Researcher: The target is the 15 kDa excretory/secretory protein from Haemonchus.

Target sequence: MFFAFAVLLIALATREAYGESQLNTKFILGSGNQVMFENINKEYNTHLKWDDDLAAKAMVEAVRPHYRLLWNTGDYFTIRNDKLFTKRYVGPLEEKVRLVLLNPFKKYADKLRQLPEGTTYGCNGFFDTDTMPNDNYLYVACVYNIPN

Starting minibinder: MSKKEKNTNLIAQEALKVFKSERKKNGGKVNEIAAESFKKEVEQDLAKYPDNEELKEILKEVKKLQ

In silico complex, binder last:
Amino acid sequence: MFFAFAVLLIALATREAYGESQLNTKFILGSGNQVMFENINKEYNTHLKWDDDLAAKAMVEAVRPHYRLLWNTGDYFTIRNDKLFTKRYVGPLEEKVRLVLLNPFKKYADKLRQLPEGTTYGCNGFFDTDTMPNDNYLYVACVYNIPN
Amino acid sequence: MSKKEKNTNLIAQEALKVFKSERKKNGGKVNEIAAESFKKEVEQDLAKYPDNEELKEILKEVKKLQ
Repeated sequence: MFFAFAVLLIALATREAYGESQLNTKFILGSGNQVMFENINKEYNTHLKWDDDLAAKAMVEAVRPHYRLLWNTGDYFTIRNDKLFTKRYVGPLEEKVRLVLLNPFKKYADKLRQLPEGTTYGCNGFFDTDTMPNDNYLYVACVYNIPN
Repeated sequence: MSKKEKNTNLIAQEALKVFKSERKKNGGKVNEIAAESFKKEVEQDLAKYPDNEELKEILKEVKKLQ
């Protein structure tokens, strides 16, 4: 009962809070889209466990990859890409995220499948609808911490 | 403030949070190369938005990490 009401309220708030800055703030992807990223990653490896700290790192990696040197602990593996979408392309967010990740997941498919049990990860992104008049820009990254 | 500038602030704030979390986990230590790179990124952002008070505060915080 309360779950259905909460889902409806989230959907309504998303549509009403469409100011470009507020929408981008609301759609830093990691915390609101964990299930989406889990579903995408499960297609390659069912043993991966979500980690909120790695999702926070993934947001930084998605938009500013120079910060990869922050991750000087553990054995990290990172996938990152970005893509333009015309504003006329109104498909769902998950479809756009899958398009951004298509080539790097294909490139690293064997690596992803071979990540050992105990691997944790987080994904995040930034959906920039504000910088360009005719296009949106979607940044996505996933950061995987391989156990020692 | 423009939407591009607001996005710049958001990204820099999220990066600062990650640095502070890593510093806390590592006993007050942070990767010096990464911290210097982050500082230079904030300085570049401030060159674009020289009156941005949030970026000025972020720069102060980044310098404390070093």

Modeller: All structures and binding effects here are computed, not measured.

Researcher: The first trial is N31K+D45A. In the binder, loop residue N31 hydrogen-bonds to the backbone of target L69, and D45 on helix 2 forms a salt bridge with target R64. What happens?

Modeller: The variant is predicted to bind more weakly, so the starting sequence remains the working design. No reliable pose emerges. Alanine cannot form the salt bridge and lysine may not reproduce the hydrogen bond, so either could contribute.

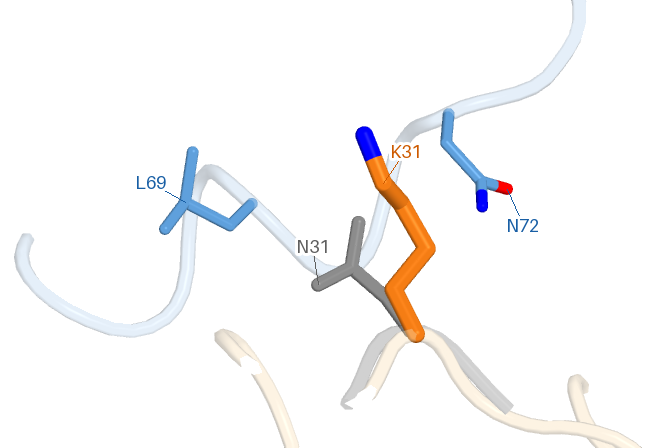
N31K overlaid on the earlier pose, with the old side chain gray, the new one orange, and target L69 and N72 blue. Here and below, any dashes link polar atoms that lie close in one sampled model; only those that persist from model to model count as bonds in the text.

Researcher: E14I+N31Y changes the same loop residue along with E14, which lies on helix 1 against target I28 and M59. How does it fare?

Modeller: It scores below the working design and is dropped. Its placement is uncertain, but a branched isoleucine might fit that patch poorly, or tyrosine might be too bulky for the loop.

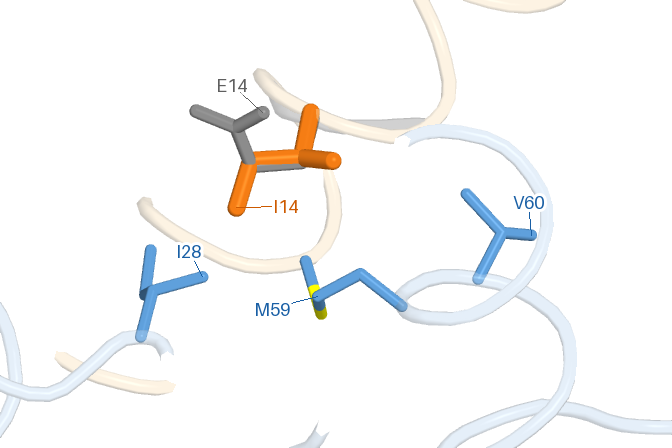
E14I superimposed on the earlier pose, beside target I28, M59 and V60.

Researcher: What about E14D+A15E? Next to E14 on helix 1, A15 touches target V60 and Y67.

Modeller: The predicted effect is negative, and neither mutation stays. There is no dependable pose to inspect. Glutamate plausibly forces a charge into a snug, largely nonpolar spot, while aspartate shortens position 14 and suits a helix less well.

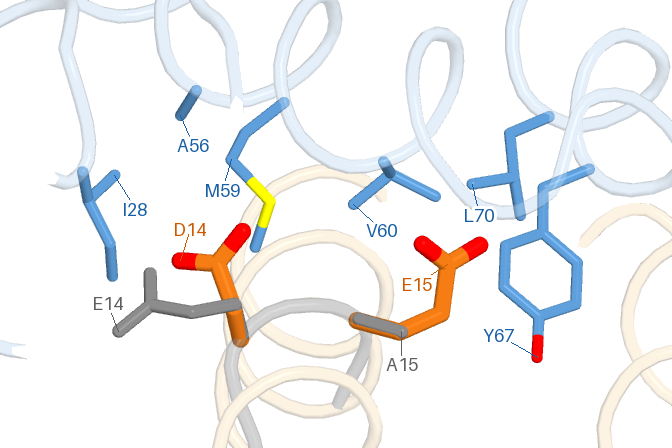
E14D+A15E on the earlier pose, with target I28, M59, V60 and Y67.

Researcher: In K6S+I33W, K6 on helix 1 has no lasting target contact, and I33 on helix 2 rests against target L69. What is the prediction?

Modeller: This pair is predicted to bind better and becomes the working design. Neither new residue touches the target consistently, and binder E41 loses its hydrogen bond to target H66, so the contacts do not explain the gain.

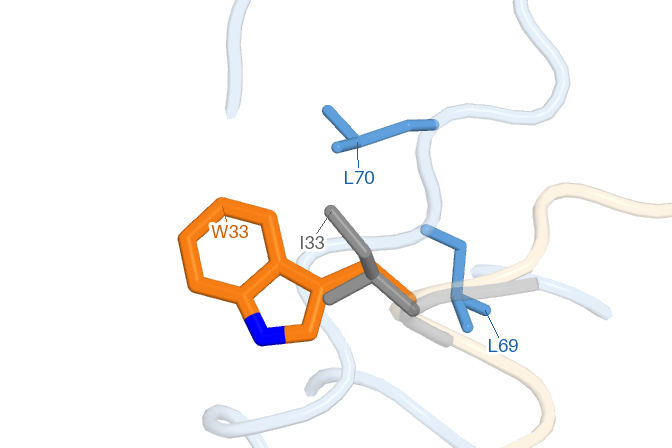
I33W near target L69 and L70.

Researcher: Next is Q13E+E41D. Q13 on helix 1 has no regular partner, while E41 on helix 2 lies against target Y67.

Modeller: The variant is predicted to bind much more tightly, and both mutations carry forward. D41 keeps the Y67 contact, forms a salt bridge with target R64, and hydrogen-bonds to target H66 and Y67. The binder shifts, bringing its W33 against target R68, while its A15 and V18 leave target V60 and W71, respectively. The shorter acid probably places its carboxylate better among these polar groups, though Q13E may also contribute.

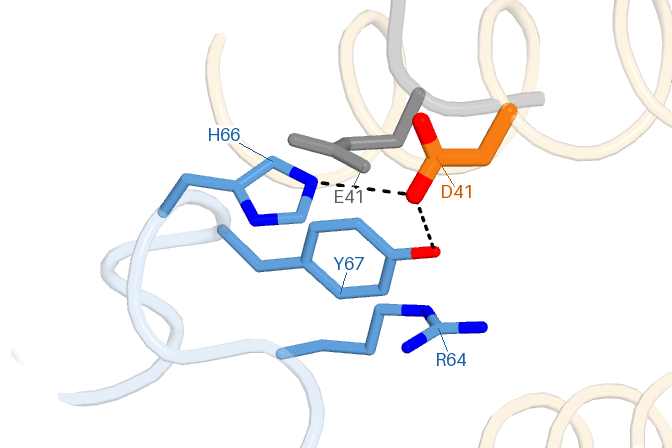
E41D with target R64, H66 and Y67.

Researcher: L10D+D41N alters that network and also L10 on helix 1, which only grazes target F27. What follows?

Modeller: The pair is expected to reduce affinity sharply and is discarded. The binder cannot be placed with confidence. Asparagine lacks the charge to pair with target R64, and aspartate at position 10 puts a charge near nonpolar target residues; either may be costly.

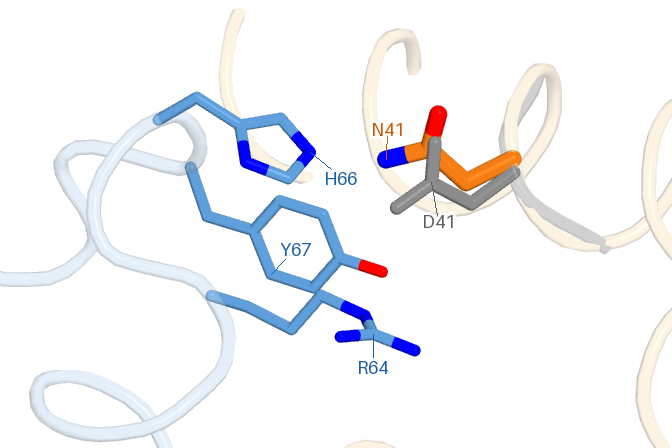
D41N overlaid on the earlier pose, with target R64, H66 and Y67.

Researcher: And K3L+I11R, both on helix 1? K3 touches target D130, and I11 nestles against target V63, R64 and F126.

Modeller: It scores far below the working design, which stands. No trustworthy pose results. Arginine would put a positive charge in a mostly hydrophobic site beside target R64, and leucine would give up any attraction to target D130.

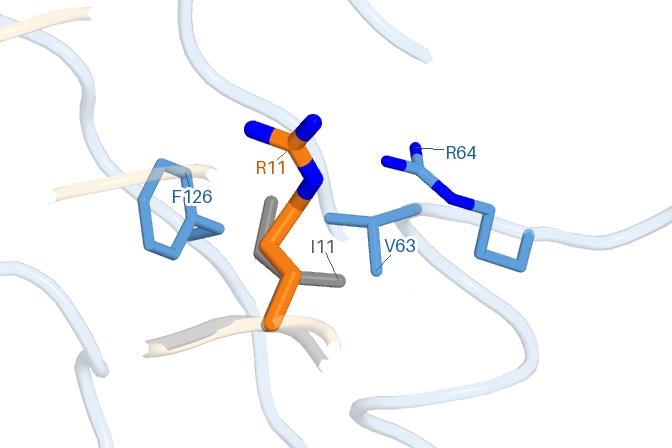
I11R on the earlier pose, among target V63, R64 and F126.

Researcher: K4S+N7Y is also near the start of helix 1, where K4 contacts target T131 and N7 contacts target F126. How does it compare?

Modeller: It is predicted to bind much worse and is set aside. Y7 touches target F126 and D130, while S4 only brushes D130. Losing the lysine contact may matter, or the ring may fit awkwardly beside this acidic target loop.

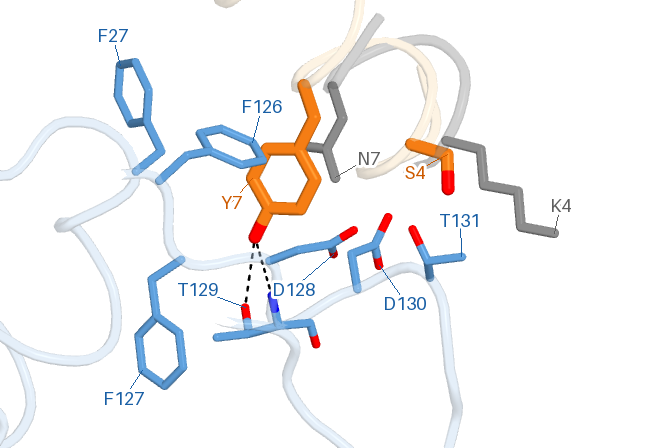
K4S+N7Y with target F126, D128, D130 and T131.

Researcher: What does N31A+A34F do? Binder N31 now just skims target W71, and A34 on helix 2 sits against target Y67 and L69.

Modeller: The predicted effect is strongly negative, so neither is kept. A31 has no steady partner, and F34 meets target Y67, L70 and W71. The binder moves: its D45 gains a salt bridge with target R64, but its F19 loses target Y67 and L69. The large ring may displace packing that alanine allows.

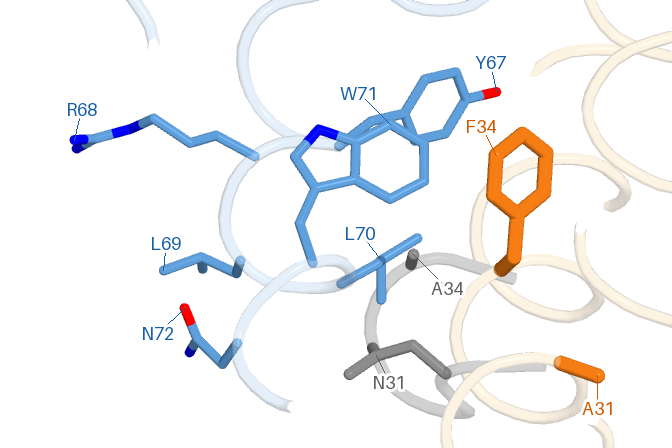
N31A+A34F beside the target stretch from Y67 to N72.

Researcher: N7Y+E14M combines two helix 1 mutations. In the working design, N7 touches target F126 and E14 touches target M59.

Modeller: This variant is predicted to bind far more weakly and is dropped. M14 retains the M59 contact, and Y7 keeps F126 while adding packing and a hydrogen bond with target D130. However, the pose shifts, with binder E22 reaching target L70 and binder I11 losing target F126. Both N7Y variants fare badly, which casts suspicion on the tyrosine without isolating it.

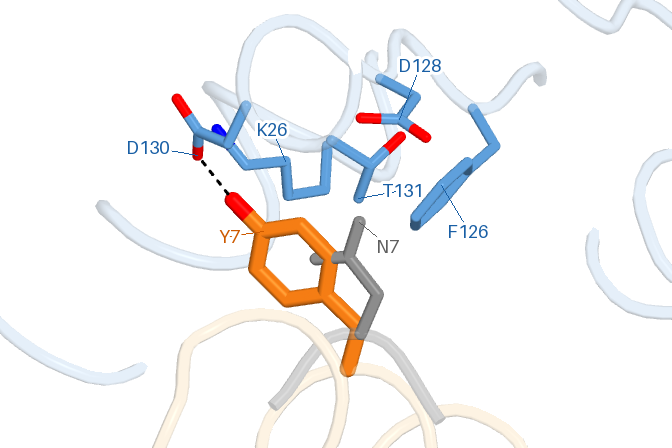
N7Y with target K26, F126, D128, D130 and T131.

Researcher: How about L10E+E13A? Binder L10 has only its glancing contact with target F27, and binder E13 has no steady one.

Modeller: The pair scores far below the working design and is not adopted. E10 reaches target I28, and A13 stays free. As the binder shifts, its A15 regains target V60 and its W33 loses target R68. A carboxylate against isoleucine is probably a poor match, and removing the charge at position 13 may also count.

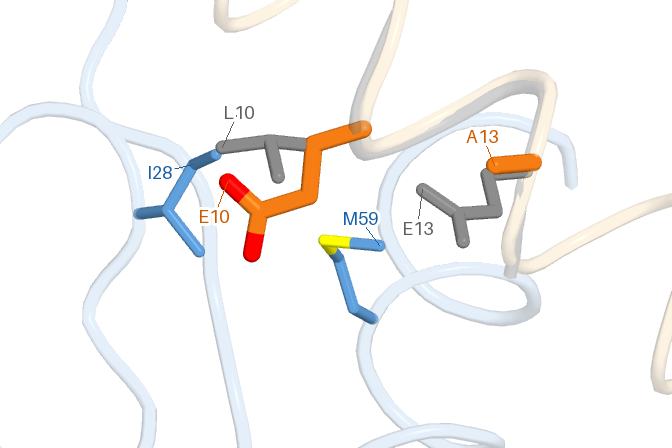
L10E+E13A near target I28 and M59, with the old binder overlaid on the new pose.

Researcher: K3E+E13K reverses two binder charges, one against target D130 and one without a partner. What is expected?

Modeller: A large drop in affinity is expected, so the working design stays. E3 still touches target D130, now acid against acid, which suggests repulsion. K13 makes no lasting contact, although a longer-range charge effect is possible.

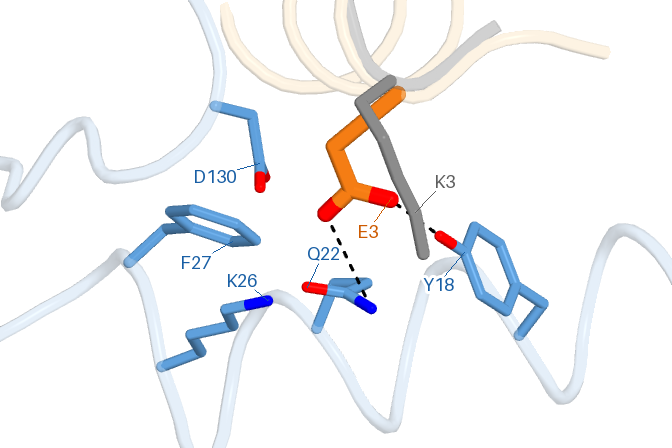
K3E near target K26, F27 and D130, with the old binder superimposed on the new pose.

Researcher: S6K+E14Y restores lysine at binder position 6, which has no steady contact, and replaces the glutamate lying against target M59. The outcome?

Modeller: It is expected to enhance affinity and becomes the working design. Y14 packs against target I28, A56 and M59 and hydrogen-bonds to target N124, while K6 stays unengaged. The ring seems to cover the hydrophobic patch as its hydroxyl reaches a polar partner, though the two mutations are not tested separately.

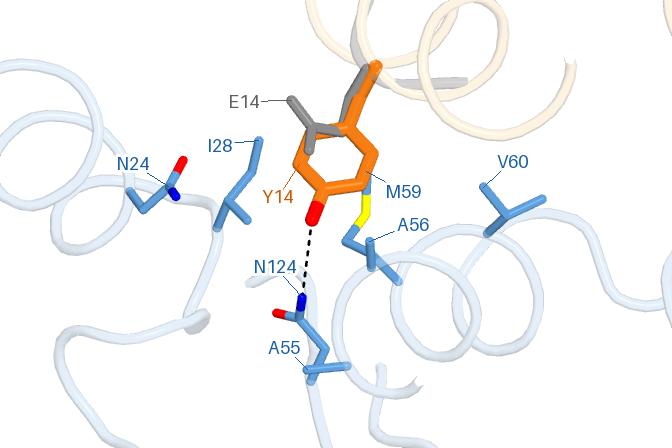
E14Y with target I28, A56, M59 and N124.

Researcher: Y14F+N31R removes that hydroxyl and replaces binder N31, which now hydrogen-bonds to the backbone of target W71. What happens?

Modeller: The variant is predicted to bind much worse, so Y14 and N31 remain. F14 keeps the packing and adds target V60, but cannot bond to target N124. R31 only brushes target L69, L70 and T73. Either lost hydrogen bond could account for the decline.

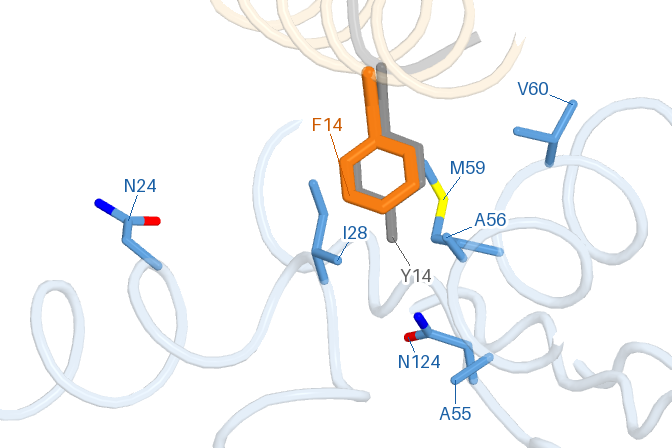
Y14F among target I28, A56, M59, V60 and N124.

Researcher: Consider K25A+F38W. K25 on helix 1 forms a salt bridge with target D53 but lies near the like-charged target K57. F38 on helix 2 leans on target Y67.

Modeller: The predicted effect is strongly negative, and the pair is rejected. Without a reliable pose, the reason is tentative: the salt bridge may be worth more than the relief from repulsion, or tryptophan may crowd target Y67.

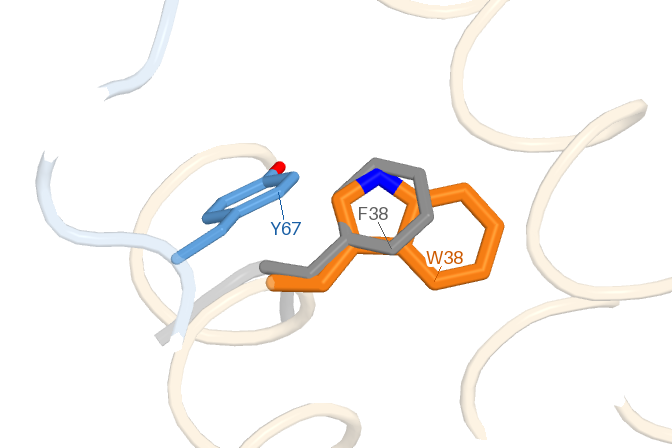
F38W beside target Y67.

Researcher: And A34M+D41T on helix 2? A34 touches target Y67 and L69, while D41 engages target R64, H66 and Y67.

Modeller: It is predicted to bind far more weakly and is not retained. T41 keeps only the packing against Y67, and M34 makes marginal contacts. In the shifted pose, binder S37 trades target Y67 for the backbone of target R68, and binder F19 also loses Y67. The missing polar network and the extra bulk at position 34 are both plausible causes.

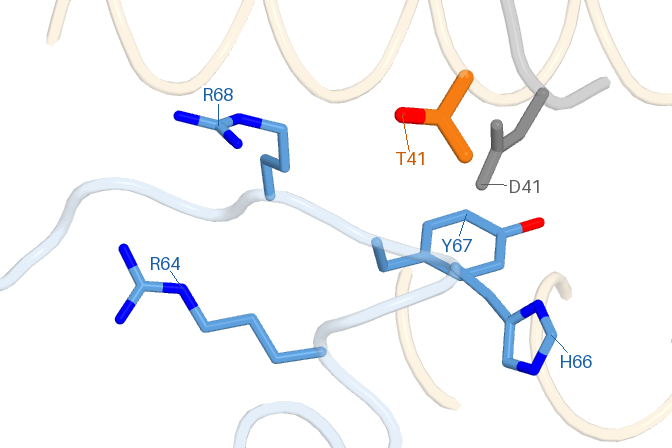
D41T with target R64, H66, Y67 and R68.

Researcher: N7D+D41E makes the residue against target F126 acidic and lengthens the acid paired with target R64. How does that score?

Modeller: Far below the working design, which is unchanged. No convincing pose emerges. Glutamate may be too long for the network, consistent with the earlier gain from Q13E+E41D, and D7 may be repelled by target D128 and D130.

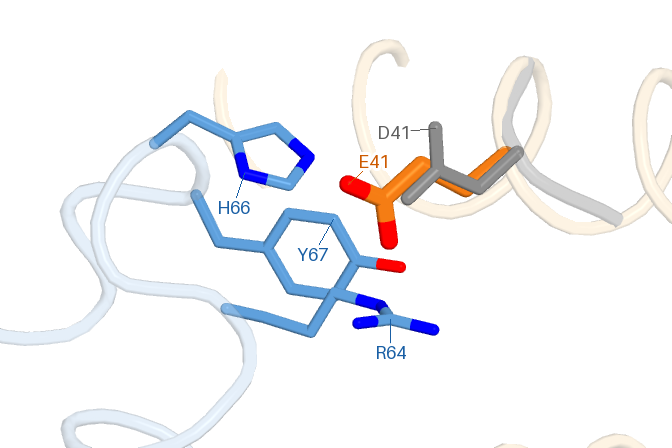
D41E on the earlier pose, beside target R64, H66 and Y67.

Researcher: In E22L+S37M, E22 on helix 1 has a salt bridge with target K57, and S37 on helix 2 touches target Y67. What is the effect?

Modeller: The pair is expected to reduce affinity greatly and is dropped. M37 still touches Y67, but L22 finds no steady partner. The lost salt bridge is the simplest explanation, although methionine's bulk may add to it.

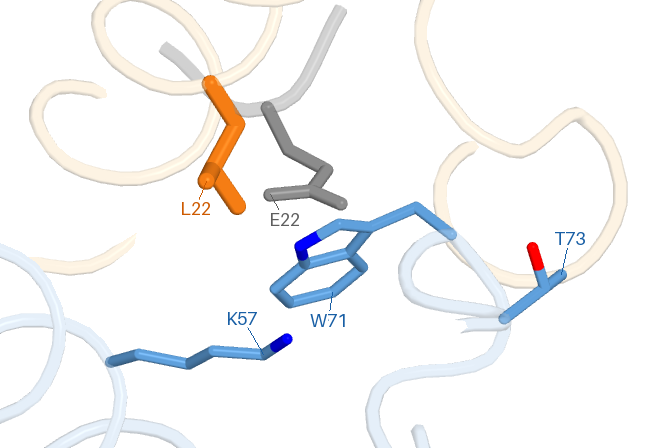
E22L with target K57, W71 and T73.

Researcher: What about L10K+W33L? Binder L10 now packs against target I28 and F126, and binder W33 against target R68.

Modeller: It is predicted to bind much more weakly, and neither mutation is kept. K10 merely grazes target F27 and I28, and L33 has no lasting contact. Lysine probably suits the nonpolar patch poorly, and leucine may lack the reach to meet R68.

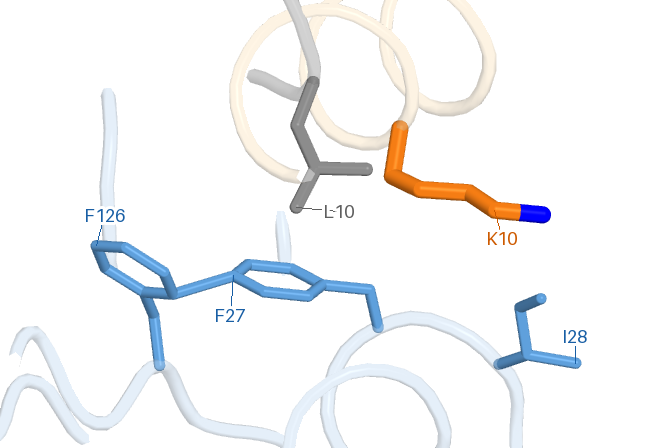
L10K near target F27, I28 and F126.

Researcher: Which design is best overall?

Modeller: The working design with Q13E+E14Y+I33W+E41D, which is predicted to bind far better than the start and has a confidently modelled interface.

Final sequence: MSKKEKNTNLIAEYALKVFKSERKKNGGKVNEWAAESFKKDVEQDLAKYPDNEELKEILKEVKKLQ

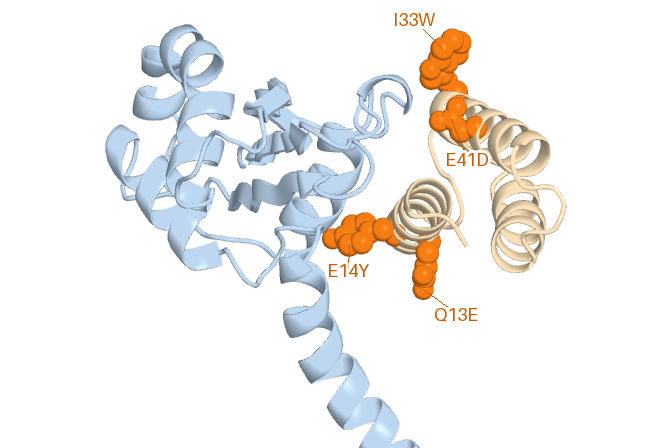
The final complex, with the target pale blue, the binder pale orange, and side chains that differ from the start as orange spheres.

Researcher: What does this target want from a binder?

Modeller: The mutations come in pairs, so preferences at single positions are inferences. On helix 1, the predictions favor hydrophobic L10 and I11 around target F126, and tyrosine at position 14 to cover target I28, A56 and M59 while bonding to target N124. Binder V18 and F19, never varied, extend the nonpolar face. Complementary charges flank it, with binder K3 near target D130, E22 paired with target K57, and K25 with target D53.

In the binder's loop, they favor N31, which bonds to the target backbone. On helix 2, they favor a short acid, D41, for target R64, H66 and Y67. Small A34 and S37 and aromatic F38 surround target Y67, and W33 reaches target R68.

The predictions argue against charges at binder positions 10, 11 and 15, acids at 3 and 7, extra bulk at 7, 34, 37 and 38, and even close substitutes for Y14 or D41.